Reading the interface of a minibinder for Peptidase M15

The target is Peptidase M15 from Paraferrimonas, possibly one domain of the full protein.

Target sequence: MLTAKQLLGLDNSHLQRQGDLLLEGNALASLNRMQQRALADGIRLTVASAHRSFDSQLAIWNAKANGQRVLRDKQHQPIDYDSLSKSQLVDAILIWSALPGASRHHWGTDVDLFDSSAIARSELQMVAGEYQQGGPCFPLSEWLQQNAADFGFYRPYRSQSNGVQPEPWHYSYAPIATQCLNGCDLSALNKVIKDANITLQDEVLAKLEHIRKHYVLQVDQPPW

Starting minibinder: MTLSEVKKHMTPEDRARLLAILLRANDDRQDRFFAILAAAVESGKGTPEAMSALLDAFEEDFNQ

Backbone model:
């Protein structure tokens, strides 16, 4: 079981390093086997993102909150940053990005995947069109749907009824990740957000119980 | 610094150019381009002409 600090992305001492990747040891071993199987099937399954620290997720949050990164609605269409109130901005970020401290990437169980034989990392936008028919990662998406479960990986964001919208790139190692889900303690999250230099802090704190319920706890379960 | 603050240093035409550039860019390009624009504004060197020249450079970056 991960400690509270490890769940929040404040301590990565439990994770294993492989090159630039940091992941939980069982997740890493299974990922390696999945990559070998994919390669045998002609798919160069490649990690775009794995473990994220609290500070890394904070930087992503602040970039979106400042308008530095493009915000996309539930249909992946760009949102006019200047049209949003502060409260609407919090909601818009949460469609595709976790609150710092509440990211599944903190656990070291979750990866964002792409096909590096089909698209360079530098050209990847990480949008659904890239994983749909006609997109460069469609063969990978089909392969993952058929094969990821054999390795304990599933998509936690599949249903449009959830707060976070469907992410065809995002896979989670169920044996460990399912144990981590209820570790998002509301009181601990409140404290780390209060102490952080986070943009929209007041708006986040005002909605924190709602964010936890609908963007953290309300996720799809492994389909097996 | 916010996107709204950066845009105050641009003509309306260049605000539209910036949106098109950012929509074409991935996250890493968006971070890098924004940091350059913000630095120009923060240093006091972000005249409309300087901002337009930076957008020209960003458009050329996609040809790399």
């Amino acid at each position: 079981m991960l400690t509270a600090k490890q769940l929040l992305g404040l301590d990565n001492s439990h994770l294993q390093r492989q090159g630039d990747l940091l992941l939980e040891g069982n997740a890493l071993a299974s990922l390696n086997r999945m990559q070998q199987r994919a390669l045998a099937d002609g798919i160069r399954l490649t990690v775009a993102s794995a473990h994220r620290s609290f500070d890394s997720q904070l930087a992503i949050w602040n970039a979106k909150a400042n308008g530095q990164r493009v915000l996309r609605d539930k249909q992946h269409q760009p949102i006019d940053y200047d049209s949003l109130s502060k409260s609407q901005l919090v909601d818009a970020i949460l469609i595709w990005s976790a609150l710092p401290g509440a990211s599944r990437h903190h656990w070291g169980t979750d990866v964002d995947l792409f096909d590096s034989s089909a698209i360079a990392r530098s050209e990847l936008q990480m949008v659904a069109g890239e994983y749909q028919q006609g997109g460069p990662c469609f063969p990978l998406s089909e392969w993952l749907q058929q094969n990821a479960a054999d390795f304990g990986f599933y998509r936690p964001y599949r249903s449009q009824s959830n707060g976070v919208q469907p992410e065809p790139w995002h896979y989670s190692y169920a044996p460990i990740a399912t144990q981590c889900l209820n570790g998002c303690d509301l009181s601990a999250l409140n404290k780390v957000i209060k102490d952080a230099n986070i943009t929209l802090q007041d708006e986040v704190l005002a909605k924190l119980e709602h964010i936890r319920k609908h963007y953290v706890l309300q996720v799809d379960q492994p389909p097996w | 610094m916010t996107l709204s603050e950066v845009k105050k240093h641009m003509t309306p035409e260049d605000r539209a150019r910036l949106l098109a550039i950012l929509l074409r860019a991935n996250d890493d390009r968006q971070d890098r381009f924004f940091a350059i624009l913000a630095a120009a504004v923060e240093s006091g060197k972000g005249t409309p002409e300087a901002m337009s020249a930076l957008l020209d450079a960003f458009e050329e970056d996609f040809n790399q």

Every structure and outcome here is a computed prediction, not a laboratory measurement.

Q: Binder Leu23, in helix 2, rests against target Val70 and Pro78, and its backbone hydrogen-bonds to target Gln125. Would changing leucine 23 to lysine be predicted to help or hurt the interaction?

A: Neither, really, so the starting design remains the parent sequence. Lys23 still lies against Pro78 but loses Val70, and its backbone now bonds to target Arg72 instead. Binder Asn26 adds a bond to the backbone of target Leu124. These gains and losses may roughly cancel.

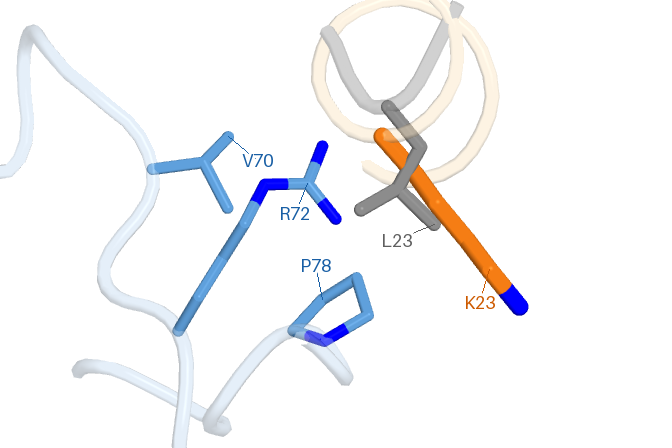
Leucine 23 to lysine near target Val70, Arg72 and Pro78, with the old side chain in gray, the new one in orange and the target in blue. The close-ups each come from a single predicted structure, whose polar contacts are dashed; only those that persist from model to model count as bonds in the text.

Q: In the loop after helix 2, binder Ala25 hydrogen-bonds through its backbone to target Gln125, and Asn26 bonds to the backbone of target Ser122. Is changing both alanine 25 and asparagine 26 to glutamine expected to increase affinity?

A: No; a large decrease is expected, and the model cannot place the binder reliably. Longer side chains may fit this loop poorly, though either substitution could be responsible.

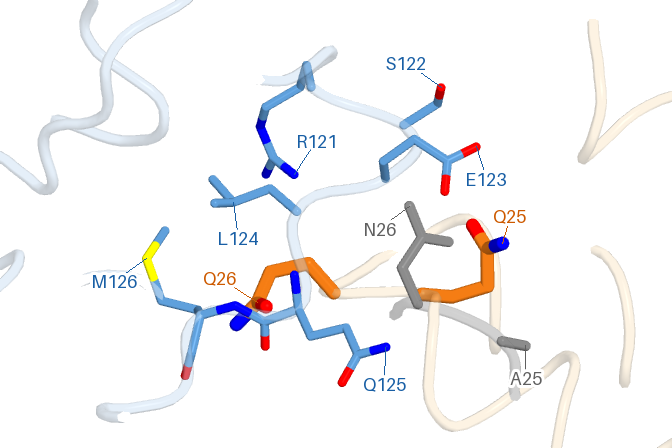
Alanine 25 and asparagine 26 to glutamine, beside target residues Arg121 through Met126.

Q: Binder Asp31, in helix 3, forms a salt bridge with target Arg69 and a hydrogen bond with target Gln68. Does aspartate 31 to serine leave predicted binding better or worse?

A: Much worse. Ser31 hydrogen-bonds to Arg69, but the salt bridge and the bond to Gln68 are gone. Binder Leu3 also shifts from target Asn66 and Tyr81 toward Gln68. A neutral hydroxyl is probably a poor replacement for a negative charge facing arginine.

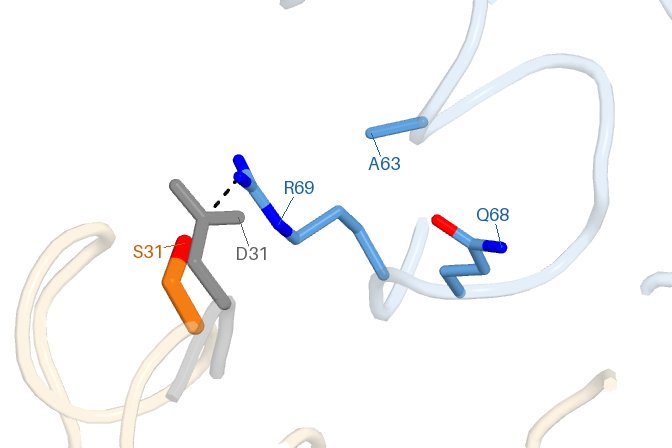
Aspartate 31 to serine, with target Ala63, Gln68 and Arg69.

Q: One turn further along helix 3, binder Phe34 lies against target Gln68. Does phenylalanine 34 to leucine damage predicted binding?

A: It does, severely, and no dependable bound arrangement emerges. Leucine is still hydrophobic, which suggests that the size or flat face of the ring matters too.

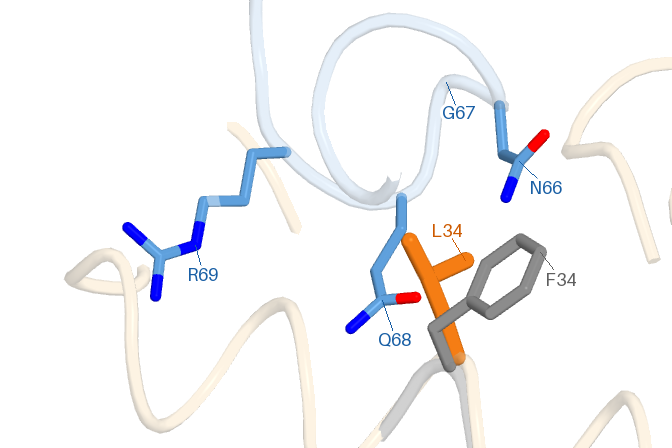
Phenylalanine 34 to leucine, overlaid on the parent's pose near target Asn66 through Arg69.

Q: Binder Met1 only grazes target Asn66. Binder Gln30, in helix 3, sits against target Arg69 and Val70 and hydrogen-bonds to the Val70 backbone. Would methionine 1 to serine plus glutamine 30 to asparagine help or hurt in the model?

A: Hurt, badly, leaving the binder's position uncertain. Asparagine has the same amide on a shorter stalk and may not reach Val70, but the change at position 1 could also contribute.

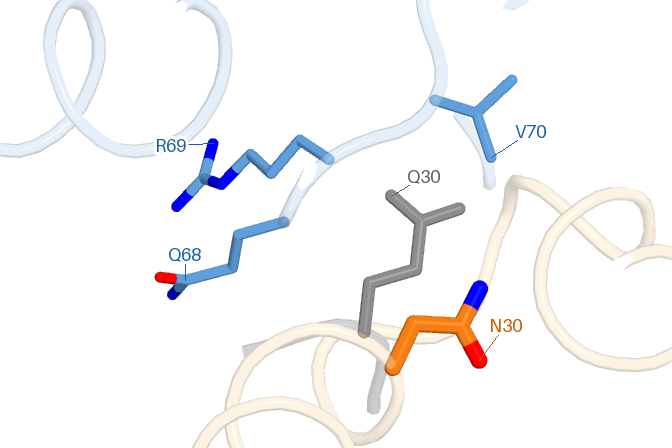
Glutamine 30 to asparagine, overlaid on the parent's pose with target Gln68, Arg69 and Val70.

Q: Binder Leu3, in helix 1, nestles against target Gly67 and Tyr81 and shares a backbone hydrogen bond with target Asn66. Binder Ala25 bonds to target Gln125 through its own backbone. Should we expect higher affinity from leucine 3 to phenylalanine plus alanine 25 to leucine?

A: No; a steep drop is expected, with no trustworthy placement. Both substitutions add bulk close to the target, so crowding is plausible at either site.

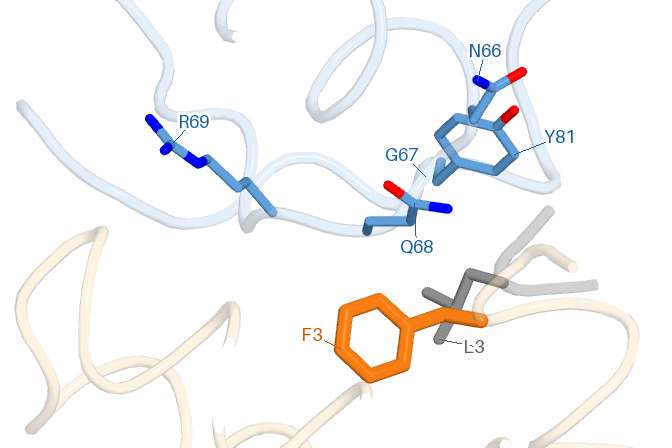
Leucine 3 to phenylalanine, with target Asn66 through Arg69 and Tyr81.

Q: Binder Asp31 pairs with target Arg69 and hydrogen-bonds to target Gln68. Tell me whether aspartate 31 to glutamine makes modelled binding better or worse.

A: Far worse. Gln31 hardly reaches Arg69. Binder Leu3 again leaves target Asn66 and Tyr81, and binder Lys7 loses its salt bridge to target Asp82. Both a short and a long neutral replacement now fare poorly, suggesting that the charge helps hold the whole binder in register.

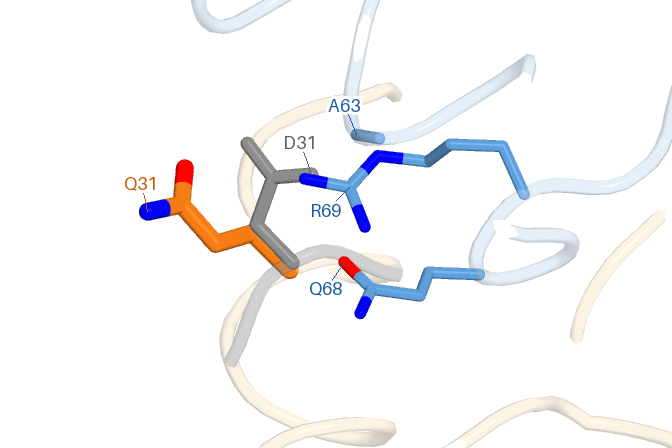
Aspartate 31 to glutamine, with target Ala63, Gln68 and Arg69.

Q: Binder Asp27, in helix 3, lies against target Arg69 and forms its own salt bridge with it, while binder Gln30 contacts target Arg69 and Val70. Assess whether aspartate 27 to threonine plus glutamine 30 to isoleucine damages predicted binding.

A: It does; binding suffers greatly, and the model settles on no convincing complex. Threonine lacks the charge, and isoleucine's side chain cannot hydrogen-bond. Either loss might be enough.

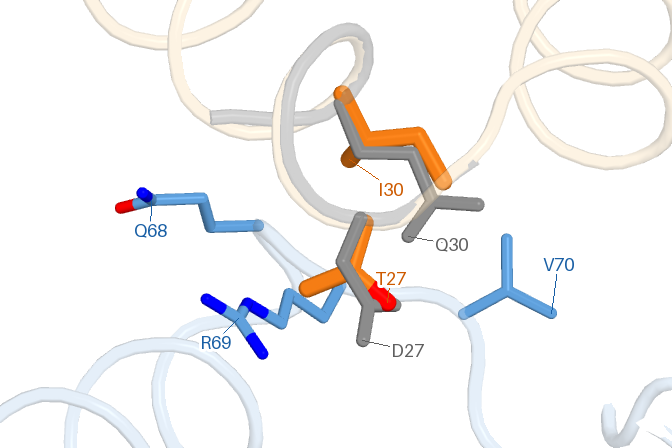
Aspartate 27 to threonine and glutamine 30 to isoleucine, overlaid on the parent's pose with target Gln68, Arg69 and Val70.

Q: Binder Arg29, in helix 3, just brushes target Ser122, and its neighbor Gln30 bonds to the backbone of target Val70. Would arginine 29 to tyrosine plus glutamine 30 to histidine be expected to help or hurt?

A: Hurt, by a lot, and the docking is unreliable. Histidine can donate a hydrogen bond, but its rigid ring may not put the donor where glutamine does. Tyrosine's share of the effect is unknown.

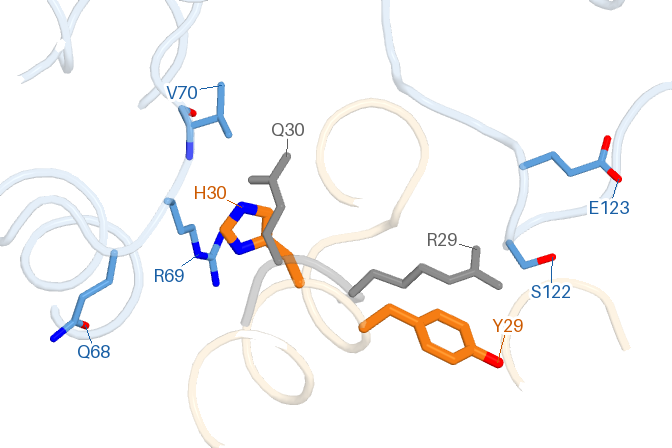
Arginine 29 to tyrosine and glutamine 30 to histidine, near target Gln68, Arg69, Val70, Ser122 and Glu123.

Q: Binder Thr2, just before helix 1, skims target Asn66 and Tyr81. Binder Asp28, in helix 3, has no lasting target contact. Is threonine 2 to asparagine plus aspartate 28 to glutamate expected to increase affinity?

A: Yes, an increase is expected, and this becomes the parent sequence. Asn2 settles against Asn66, while Glu28 stays clear of the target. The closer fit may help, as may glutamate's greater preference for helices, but neither substitution is tested alone.

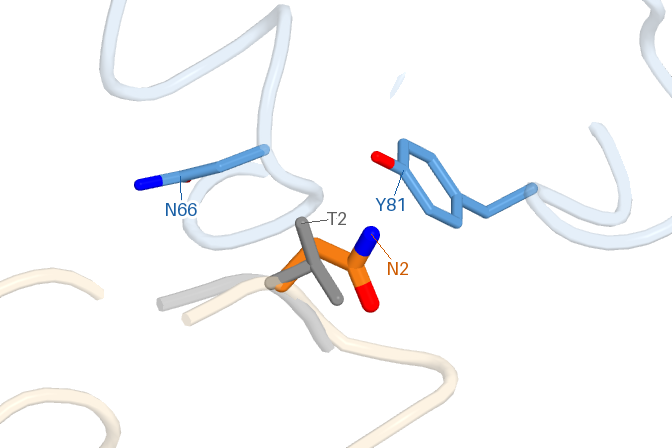
Threonine 2 to asparagine, with target Asn66 and Tyr81.

Q: Binder Phe34 rests on target Gln68. Does phenylalanine 34 to asparagine leave predicted binding better or worse than the new parent's?

A: Worse. Asn34 still touches Gln68 and hydrogen-bonds to its backbone, and binder Met1 and Asn2 add bonds to target Gln68 and Tyr81, respectively. However, binder Asp31 loses its bond to Gln68, and binder Leu3 leaves Tyr81. The new polar contacts apparently do not make up for losing the ring.

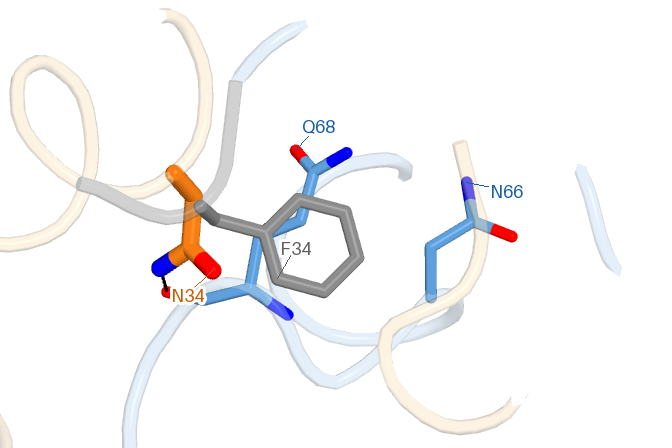
Phenylalanine 34 to asparagine, with target Asn66 and Gln68.

Q: Binder Ala16, in helix 2, makes no consistent contact with the target. Does alanine 16 to lysine damage predicted binding?

A: It doesn't; binding is stable, and the parent sequence stays as it is. Lys16 is also out of contact, so its charge probably has little to act on.

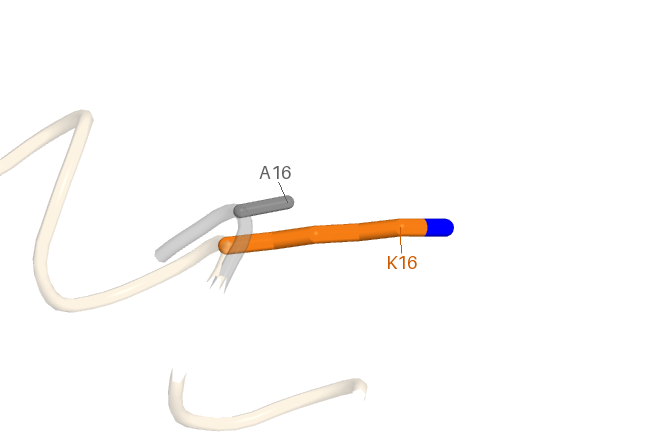
Alanine 16 to lysine, with no target residue close enough to draw.

Q: Neither binder Leu19, in helix 2, nor binder Glu60, in helix 4, steadily touches the target. Would leucine 19 to threonine plus glutamate 60 to alanine help or hurt the modelled interaction?

A: Help, and both substitutions join the parent sequence. The new residues also stay off the target, so contacts do not explain the gain. An effect on the binder's own fold is possible.

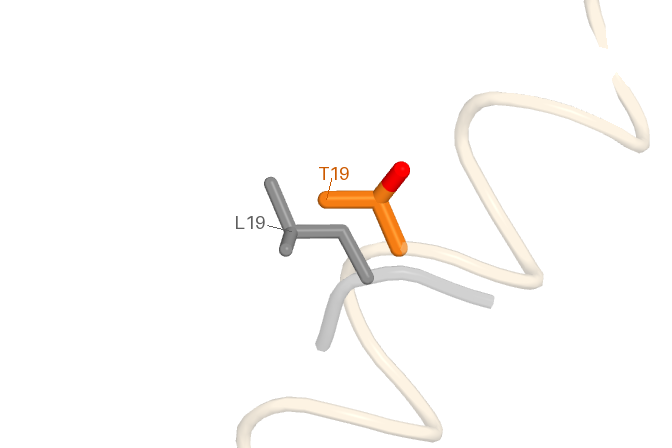
Leucine 19 to threonine, with no target residue within drawing range.

Q: In this parent, binder Gln30 lies against target Val70 and hydrogen-bonds to its backbone. Is glutamine 30 to threonine expected to increase affinity?

A: No; a large decrease is expected, with no credible bound position. This round isolates position 30 and shows that changing it alone can undo the predicted interface. Together with the asparagine, isoleucine and histidine variants, it suggests that the site needs both glutamine's reach and its amide.

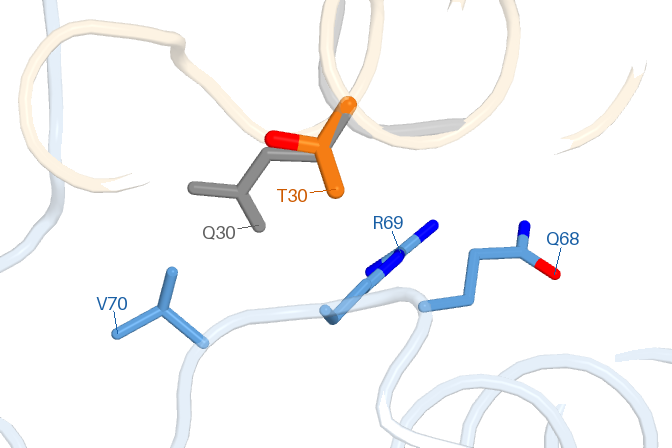
Glutamine 30 to threonine, overlaid on the parent's pose with target Gln68, Arg69 and Val70.

Q: Binder Leu22, in helix 2, makes only glancing contact with target Val70. Tell me whether leucine 22 to methionine leaves predicted binding better or worse.

A: Better, and it enters the parent sequence. Met22 lightly touches target Gln68 as well as Val70. Its flexible, unbranched chain may fit this edge more comfortably, though such faint contacts explain little.

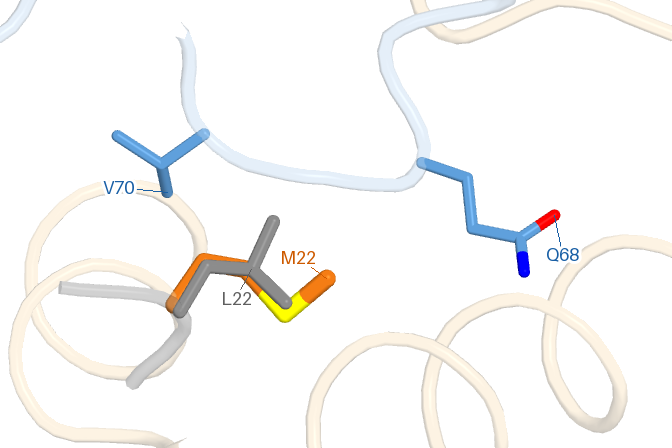
Leucine 22 to methionine, with target Gln68 and Val70.

Q: Binder Phe34 still sits against target Gln68. Assess whether phenylalanine 34 to glutamine damages predicted binding.

A: It does, heavily. Gln34 keeps contact with Gln68, but binder Asn2 and the Leu3 backbone slip from target Asn66 to Gly67, and the binder's Leu23 backbone picks up a bond to target Arg72. With leucine, asparagine and glutamine all falling short, the broad aromatic ring seems the likeliest missing feature.

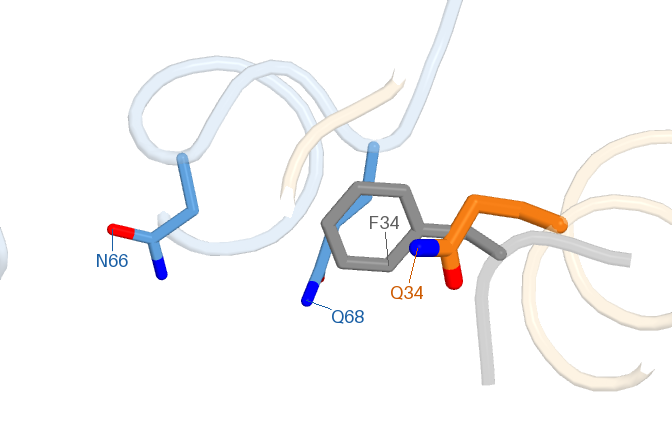
Phenylalanine 34 to glutamine, with target Asn66 and Gln68.

The best design overall carries threonine 2 to asparagine, leucine 19 to threonine, leucine 22 to methionine, aspartate 28 to glutamate and glutamate 60 to alanine. It is predicted to bind far better than the starting design, through a confidently modelled interface.

Final sequence: MNLSEVKKHMTPEDRARLTAIMLRANDERQDRFFAILAAAVESGKGTPEAMSALLDAFEADFNQ

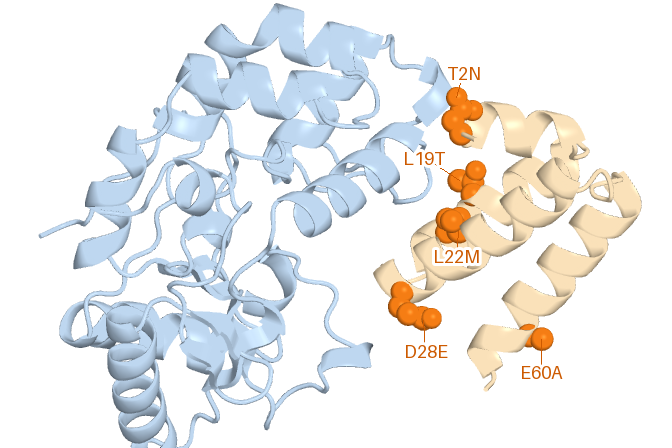
The final complex, with the target in pale blue, the binder in pale orange and side chains that differ from the start as orange spheres.

The predictions favor a binder whose helix 3 closely matches the target loop from Gln68 to Val70. That means glutamine at binder position 30 to reach the Val70 backbone, aspartate at 31 to pair with Arg69 and bond to Gln68, and phenylalanine at 34 to cover Gln68. Binder Asp27 also pairs with Arg69, although it is never changed alone.

Around that center, the favored design places Asn2 against target Asn66 and Leu3 against target Gly67 and Tyr81, with polar Ser4 and positive Lys7 engaging target Asp82. Binder Leu23 covers target Val70 and Pro78, though lysine does about as well there, and binder Asn26 bonds to the backbone of target Ser122.

The predictions argue against neutralizing position 31, replacing Gln30 or removing the ring at 34. Extra bulk at 3, 25 and 26 is also suspect, on the weaker evidence of paired substitutions. What they favor is keeping the central contacts intact and making changes at the rim or away from the interface, where all the predicted gains arise.